Biochemist: An arginine on a helix of our target, a bacterial helix-turn-helix domain protein, meets both chains of an antibody Fv.

The target reads: MAKAPENFAETVKEVRQQLGLSQEELAHELGVSFSTINRWENSKTVPFKLARRQFEAFCVRMKEQGKLKHD

The starting Fv reads: VH: EVQLVESGGGLVQPGGSLRLSCAASGFTFGDYEMNWVRQAPGKGLEWVGEIISVWSGGTTHYAESVKGRFTISRDDSKNSLYLQMNSLKTEDTAVYYCARLSVGLGPSGHPYSTLDPWGQGTTVTVSS VL: DIVMTQTPLSLSVTPGQPASISCKSSQSLLNIFGKLQLNWVLQKPGQSPQRLIYEASNRASGVPDRFSGSGSGTDFTLKISRVEAEDVGVYYCMQDLDPYTFGQGTKLEIK

Co-folded model of the target and the binder:
Amino acid sequence: MAKAPENFAETVKEVRQQLGLSQEELAHELGVSFSTINRWENSKTVPFKLARRQFEAFCVRMKEQGKLKHD
Amino acid sequence: EVQLVESGGGLVQPGGSLRLSCAASGFTFGDYEMNWVRQAPGKGLEWVGEIISVWSGGTTHYAESVKGRFTISRDDSKNSLYLQMNSLKTEDTAVYYCARLSVGLGPSGHPYSTLDPWGQGTTVTVSS
Amino acid sequence: DIVMTQTPLSLSVTPGQPASISCKSSQSLLNIFGKLQLNWVLQKPGQSPQRLIYEASNRASGVPDRFSGSGSGTDFTLKISRVEAEDVGVYYCMQDLDPYTFGQGTKLEIK
Repeated sequence: MAKAPENFAETVKEVRQQLGLSQEELAHELGVSFSTINRWENSKTVPFKLARRQFEAFCVRMKEQGKLKHD
Repeated sequence: EVQLVESGGGLVQPGGSLRLSCAASGFTFGDYEMNWVRQAPGKGLEWVGEIISVWSGGTTHYAESVKGRFTISRDDSKNSLYLQMNSLKTEDTAVYYCARLSVGLGPSGHPYSTLDPWGQGTTVTVSS
Repeated sequence: DIVMTQTPLSLSVTPGQPASISCKSSQSLLNIFGKLQLNWVLQKPGQSPQRLIYEASNRASGVPDRFSGSGSGTDFTLKISRVEAEDVGVYYCMQDLDPYTFGQGTKLEIK
């Protein structure tokens, strides 16, 4: 049974899993460090404004390319 | 094609409440941060608040002038943005616009953004 | 809040002549990527606002190339090389570094 992501950390993990990427591979795609992705997936806090916009823009691009799907 | 249409404006007494709606079409609504911006009669633009995209957990942030009185929410299944306004004051009198934050990535992976589109606005008048 | 100050607040221009609008921020708008988080927005008479320039100098889609933006840190300029009748309206600079604030607006009129 699929469950909707409840926070940023869960959303990052869901997106990465849909794309079939490791944390290191997602870090490479976004141009951030592996430790940044790991922190995003394991933190209860929302990242600062620019970091979240970077991830949001990536997700929009992946949806436009047909690589990512809501729900 | 991409459209935002605000509704729910009207006349309300100080201390009253009002709920504004913004209907979105032509894009995947849940992917985007949405903003409310207002314009008092004869004045400039003032940011009211934001609700961030589903990709970032959908949290809200507000201008200090409305914090504690206004609540932004969204229903992504209905492509709708809402602004609940409580404890209204005469200085809240304005045209209220919803606006989408369009985001993209530049060649270096940096994010860039712009408010586009804007709705036509809905008028709120707070007067006794 | 980051204060945005525009000059002039109104501008009357003969058609075909250039126009220049200044915007100053109370602090640097340079982000950690080295980009300027400064936008220009146009509100034509009786219309809602529309995007014009982002990142200080990038024209939004559909914006004529007679519009150009420039700036550094705290000082920004919007230029119109040859003003046309359709350019009338109020021009706002806006920062989105933290949180969002607008300048007071510059009303452009044709004389």

What surrounds that arginine?

Structural biologist: That is R53. Target residues go unprefixed, H: and L: mark the antibody's heavy and light chains, and numbering is sequential along each. R53 forms salt bridges with H:E33 and L:D96 and hydrogen bonds with H:S113 and L:Y100. Nearby, CDR-H2 covers R52 and E56, while CDR-L1 rests on L50. All structures and effects on binding here are computed, not measured.

Biochemist: Call the best design so far the template. If the first round introduces H:L101Y/L:Y100F, should we expect improvement?

Structural biologist: No, expect a decline. H:L101 lies against R53, and L:Y100 hydrogen-bonds to it. Phenylalanine lacks the hydroxyl for that bond, and tyrosine at H:101 may crowd the arginine, but the variant has no reliable pose to check.

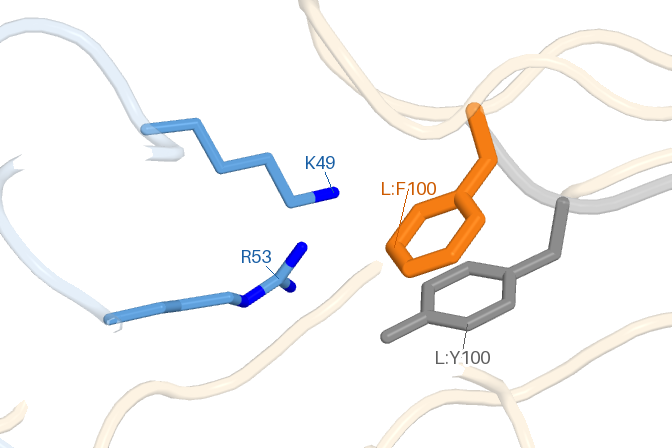
L:Y100F beside K49 and R53, with the old side chain gray, the new one orange and target residues blue. Each close-up shows one of several predicted models, with close polar atoms joined by dashes; only those that persist from model to model count as bonds in the text.

Biochemist: What verdict would you give H:S53R/H:L105Y/H:S113R?

Structural biologist: Unfavourable; predicted binding goes down. In the template, H:S53 grazes E56, H:L105 covers Q54, A57 and F58, and H:S113 bonds to R53. The variant's placement is uncertain, though an arginine beside R53 plausibly brings crowding and repulsion.

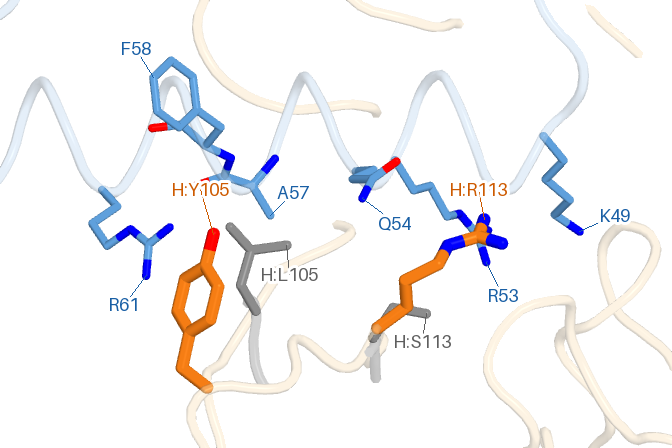
H:L105Y and H:S113R overlaid on the template's pose, near R53, Q54, A57 and F58.

Biochemist: Does H:S113G/L:L97A hold the target more tightly?

Structural biologist: Seemingly not; its modelled grip stays similar, so the template stands. Glycine gives up the hydrogen bond to R53, while L:97 only brushes K49 either way. The H:E33 bridge to R53 and some H:L105 packing also go. The contacts don't explain why this costs so little.

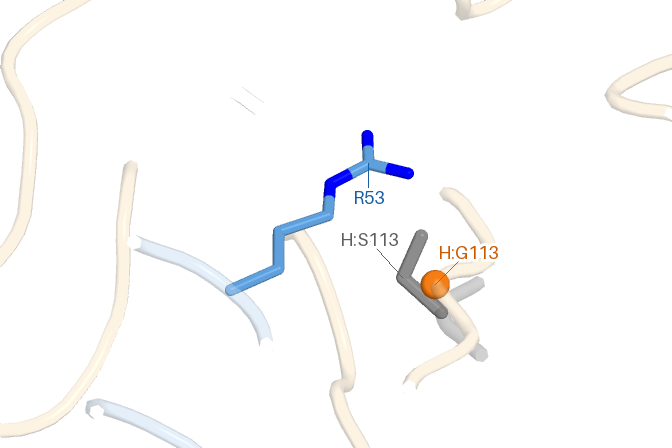
H:S113G beside R53.

Biochemist: Is H:L101V/H:V103L a weaker or stronger partner?

Structural biologist: Stronger, by prediction, and it becomes the template. Valine at H:101 still meets R53, and the longer leucine at H:103 reaches E56 as well as A57. L:D96 gains a salt bridge to K49 and H:D31 meets V60, although H:W55 and H:L105 lose some packing. Redistributing bulk may seat CDR-H3 better against the helix.

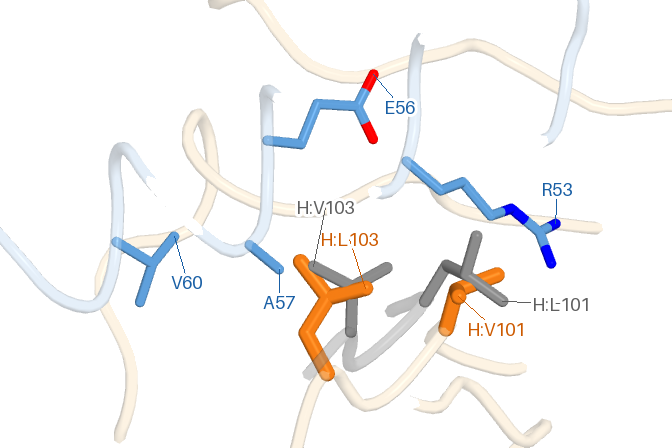
H:L101V and H:V103L with R53, E56, A57 and V60.

Biochemist: Should we expect H:Y32A/H:S113P to improve on that?

Structural biologist: No, expect a decline. Alanine loses the tyrosine's faint contact with V60 and E64. Proline rests against R53 but cannot replace the serine's hydroxyl, and the L:D96 bridge to K49 disappears. Since an earlier variant tolerates glycine here, proline's rigidity or the missing tyrosine may matter more than the lost hydrogen bond.

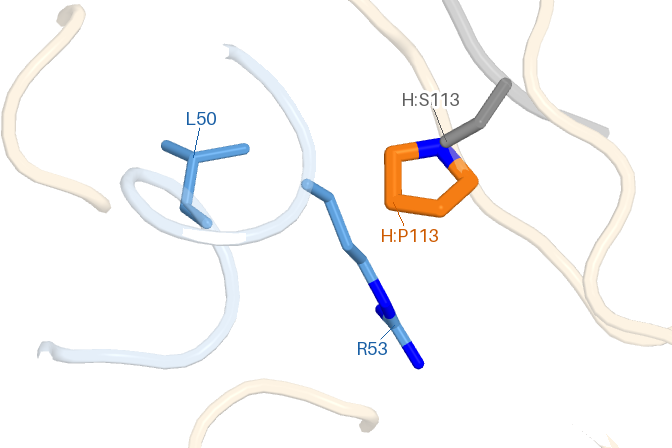
H:S113P near L50 and R53.

Biochemist: Your verdict on H:T28D/H:E33K/H:V54A?

Structural biologist: Very unfavourable; computed binding falls sharply. H:T28 and H:V54 only skim K63 and H70, respectively, but H:E33 bridges both R52 and R53. No dependable pose emerges, so I can only infer that a positive charge facing those arginines is the main trouble.

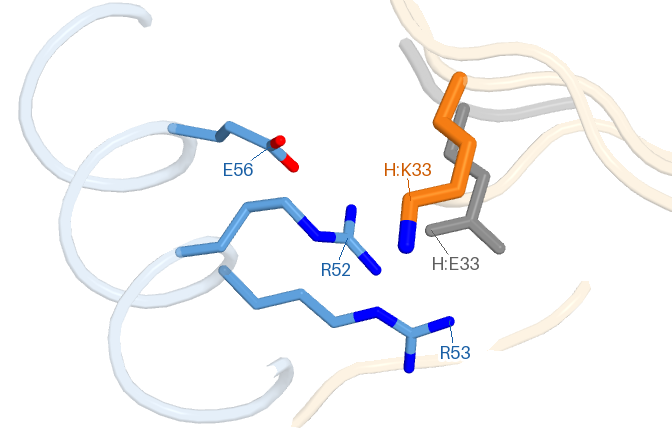
H:E33K overlaid on the template's pose, with R52, R53 and E56.

Biochemist: Does H:I52N/H:G57A hold on more tightly?

Structural biologist: Seemingly not; the predicted grip is similar, and neither mutation is kept. Asparagine adds a hydrogen bond to R52 while preserving the packing, alanine settles against N7, and H:S53 bonds to E56. Losing the L:D96 bridge to K49 may offset those gains.

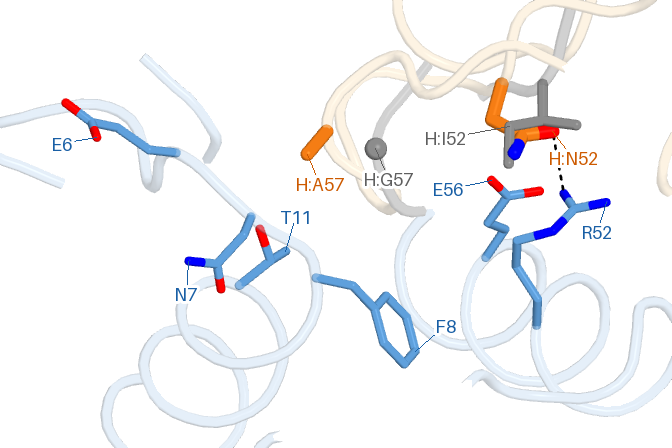
H:I52N and H:G57A with N7, F8, R52 and E56.

Biochemist: Is H:S56T/H:S113R/L:L97D weaker or stronger?

Structural biologist: Much weaker, the prediction suggests. H:S56 nestles among F8, R52 and E56, bonding to the last, while L:L97 is peripheral. The variant cannot be placed with confidence. Arginine at H:113, next to R53, is again a suspect, though it never appears alone.

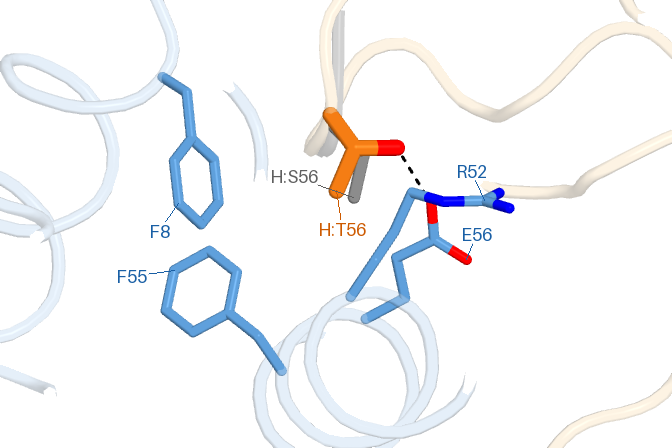
H:S56T among F8, R52, F55 and E56.

Biochemist: If we introduce H:I52N/H:V54K/L:D98G, should the binder improve?

Structural biologist: Yes, improvement is expected, and this is the new template. Asparagine again bonds to R52. Lysine reaches the backbone of D71, despite lying near the like-charged K63. The backbone of L:G98 takes over from L:P99 in bonding to K49, where the aspartate has no steady contact. H:S53 also bonds to E56. These polar links may all contribute.

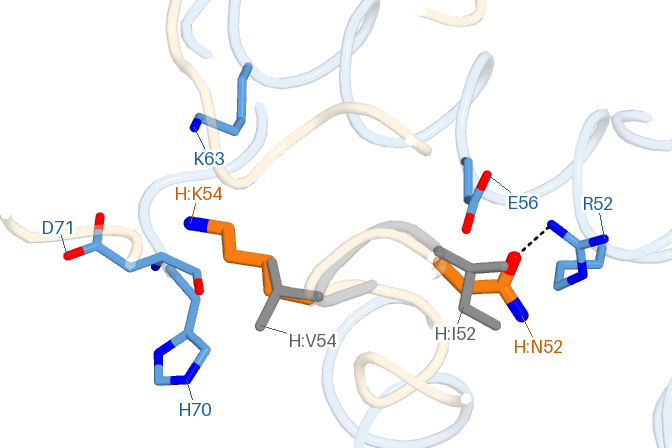
H:I52N and H:V54K with R52, K63, H70 and D71.

Biochemist: How would you judge H:E33Q/H:S56Y/H:S113W?

Structural biologist: Very unfavourable; predicted binding drops steeply. Glutamine removes the charge that pairs with R52 and R53, and large rings replace the serines bonded to E56 and R53. Lost attraction and crowding are both plausible, but there is no trustworthy pose to show either.

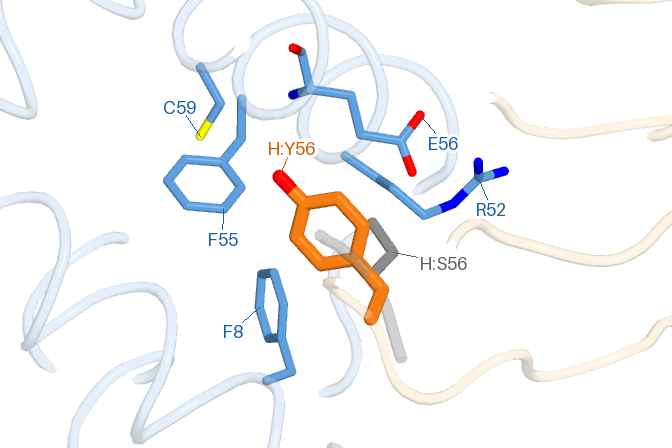
H:S56Y overlaid on the template's pose, among F8, R52, F55, E56 and C59.

Biochemist: Does H:S56I/H:P111L/L:F33Q grip more tightly?

Structural biologist: Seemingly yes, as modelled, and all three carry forward. Isoleucine trades the hydrogen bond to E56 for packing against F8. Leucine spans R53, Q54 and A57, where this template's proline meets just Q54. Glutamine keeps L50 but releases G31 and Q54. H:E33 also no longer sits close to the like-charged E56. Broader nonpolar contact by the heavy chain may explain the gain.

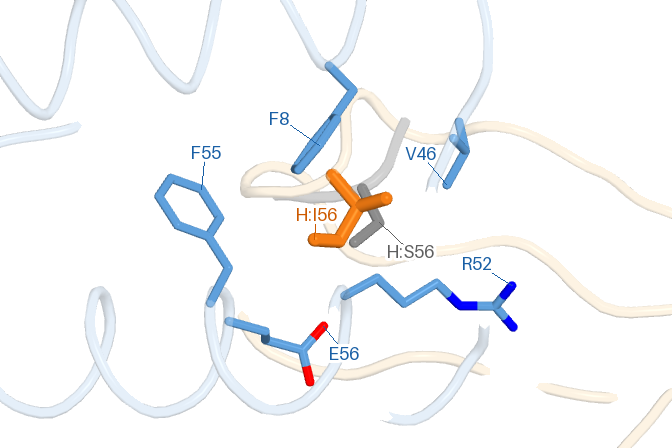
H:S56I among F8, V46, R52, F55 and E56.

Biochemist: Is H:K54I/H:L103V/L:Q33F a weaker or stronger partner?

Structural biologist: Weaker, it appears from the prediction. Isoleucine keeps the lysine's current contact with H70, and phenylalanine regains Q54. However, the shorter valine no longer reaches R53, and H:L111 loses that contact too. Thinner packing around the arginine could be the cost.

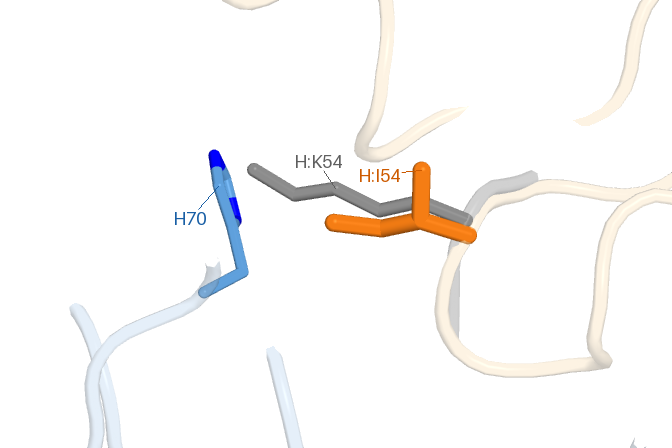
H:K54I beside H70.

Biochemist: Should we expect improvement from H:G106P/L:I32A?

Structural biologist: No, expect no meaningful change; the template stays. Neither residue at H:106 steadily engages the target. Alanine at L:32 retains only a glancing contact with L50, and H:L111 slips off A57, so that packing seems dispensable here.

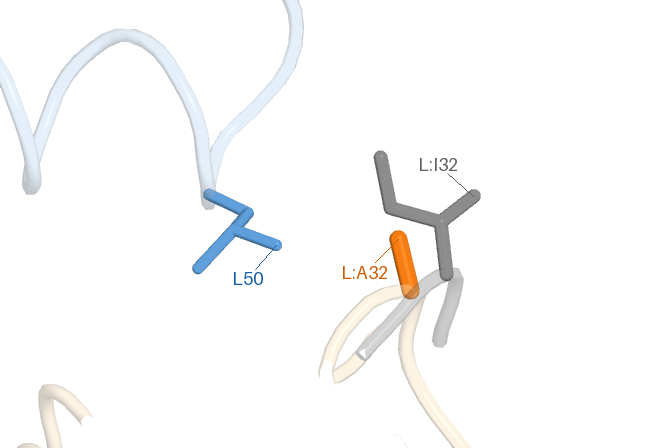
L:I32A beside L50.

Biochemist: What is the verdict on H:S53R/H:G57S/H:V101E?

Structural biologist: Very unfavourable; expected binding goes far down. H:S53 bonds to E56, whereas H:G57 and H:V101 make only light contact. Arginine near E56 and glutamate near R53 sound complementary, yet no convincing pose results. Perhaps these positions lack room for longer, charged side chains.

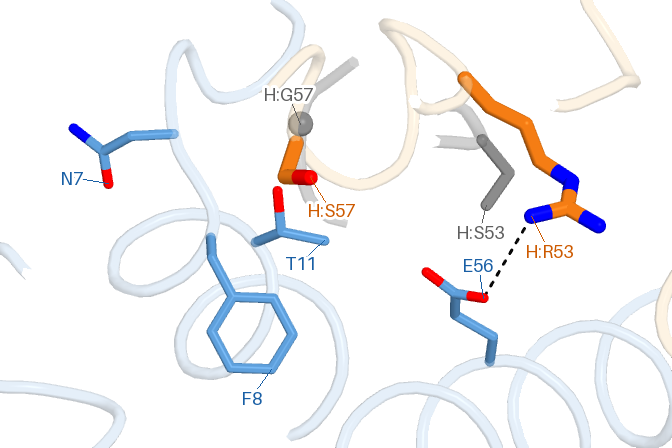
H:G57S and H:S53R with N7, F8, T11 and E56.

Biochemist: Does H:D31V/H:K54E/H:L103N hold on more tightly?

Structural biologist: Seemingly not; its computed grip loosens greatly. Valine keeps V60 but forfeits the salt bridge to K63, glutamate loses H70, and asparagine meets A57 instead of R53. The H:S113 hydrogen bond to R53 and the H:W55 contact with E56 also vanish, so the damage probably has several sources.

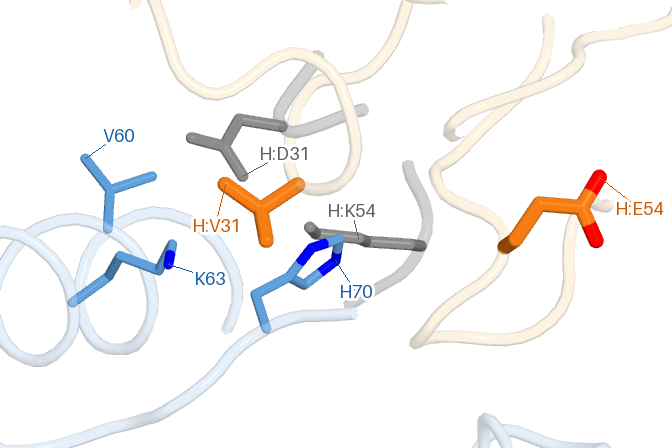
H:D31V and H:K54E with V60, K63 and H70.

Biochemist: Is H:W55P/H:L111I/L:Q33Y weaker or stronger?

Structural biologist: Far weaker, by prediction. The template's tryptophan spreads over V15, E56, C59, K63 and L68. Proline cannot cover that surface and may distort CDR-H2. The variant's pose is unresolved, though, and the mutations facing R53 and L50 could also contribute.

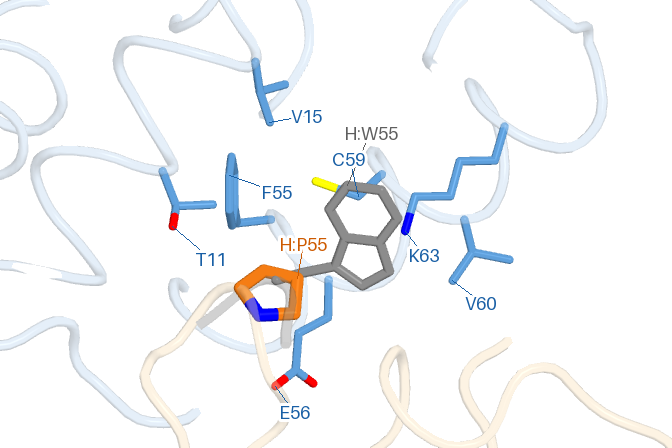
H:W55P with V15, E56, C59 and K63.

Biochemist: If we introduce H:G57A/L:I32G, should we expect improvement?

Structural biologist: Yes, improvement is expected, and the template takes both. Alanine's methyl group lies against N7 and F8, in a region glycine merely skims, while L:G32 largely withdraws from L50. The added packing is a tempting explanation, but H:G57A alongside H:I52N is neutral on an earlier template, so context or the light-chain mutation may matter.

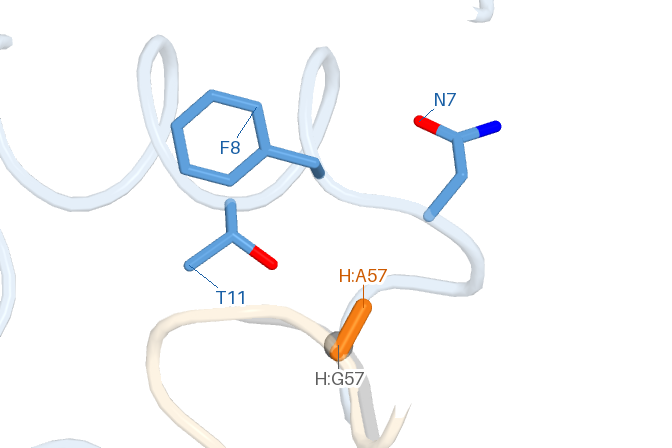
H:G57A beside N7, F8 and T11.

Biochemist: What verdict would you give H:T59Y/H:L111D/L:Q33F?

Structural biologist: Unfavourable; modelled binding goes down. Tyrosine adds P5 to its V46 contact, phenylalanine adds G31 and Q54, and aspartate bridges to R61. But H:111 gives up R53 and Q54, and H:L103 also leaves R53. The new contacts apparently cannot repay lost packing at the centre.

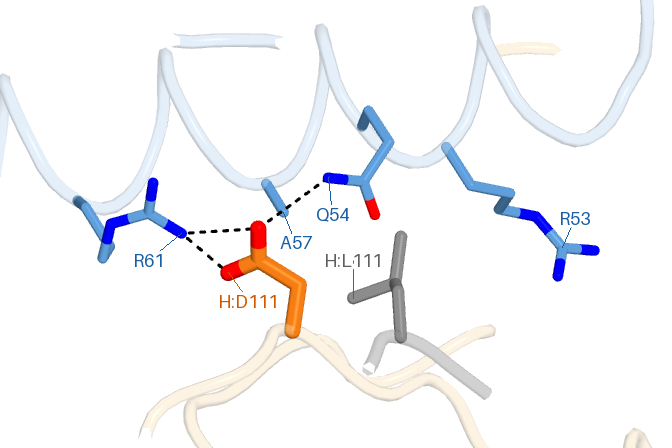
H:L111D with R53, Q54, A57 and R61.

Biochemist: Which design comes out best overall?

Structural biologist: The template carrying H:I52N/H:V54K/H:S56I/H:G57A/H:L101V/H:V103L/H:P111L and L:I32G/L:F33Q/L:D98G. It is predicted to bind far better than the start, with a confidently modelled interface.

Its sequence is: VH: EVQLVESGGGLVQPGGSLRLSCAASGFTFGDYEMNWVRQAPGKGLEWVGEINSKWIAGTTHYAESVKGRFTISRDDSKNSLYLQMNSLKTEDTAVYYCARVSLGLGPSGHLYSTLDPWGQGTTVTVSS VL: DIVMTQTPLSLSVTPGQPASISCKSSQSLLNGQGKLQLNWVLQKPGQSPQRLIYEASNRASGVPDRFSGSGSGTDFTLKISRVEAEDVGVYYCMQDLGPYTFGQGTKLEIK

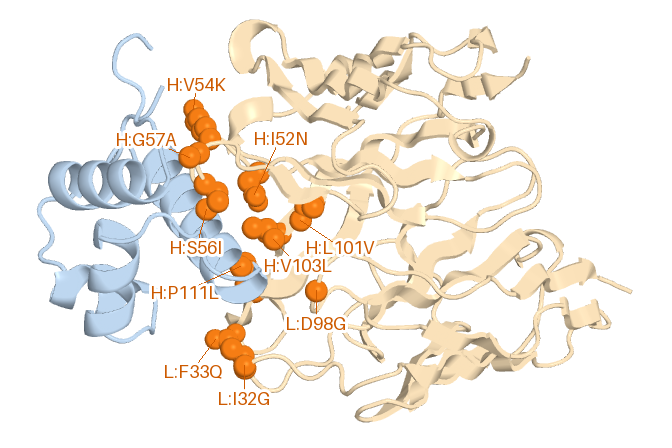
The final complex, with the target pale blue, the binder pale orange and side chains that differ from the start as orange spheres.

Biochemist: So what does this target want from a binder?

Structural biologist: The predictions favour acidic side chains facing its basic ones: H:E33 at R52 and R53, H:E50 at R52, L:D96 at K49 and R53, and H:D31 at K63. Neutral hydrogen-bonding groups complete that network, with H:N52 at R52, H:S53 at E56, H:S113 and L:Y100 at R53, and the L:G98 backbone at K49.

They also favour nonpolar cover: leucines at H:103 and H:111 along R53, tryptophan at H:55 over V15, C59 and L68, and isoleucine at H:56 with alanine at H:57 against F8. Large hydrophobic residues in CDR-L1 seem unnecessary around L50.

They disfavour variants that remove the charge at H:33 or H:31, put bulky residues at H:53 or H:113, replace the tryptophan with proline, or strip packing from R53. Because every round combines mutations, each of these preferences remains an inference.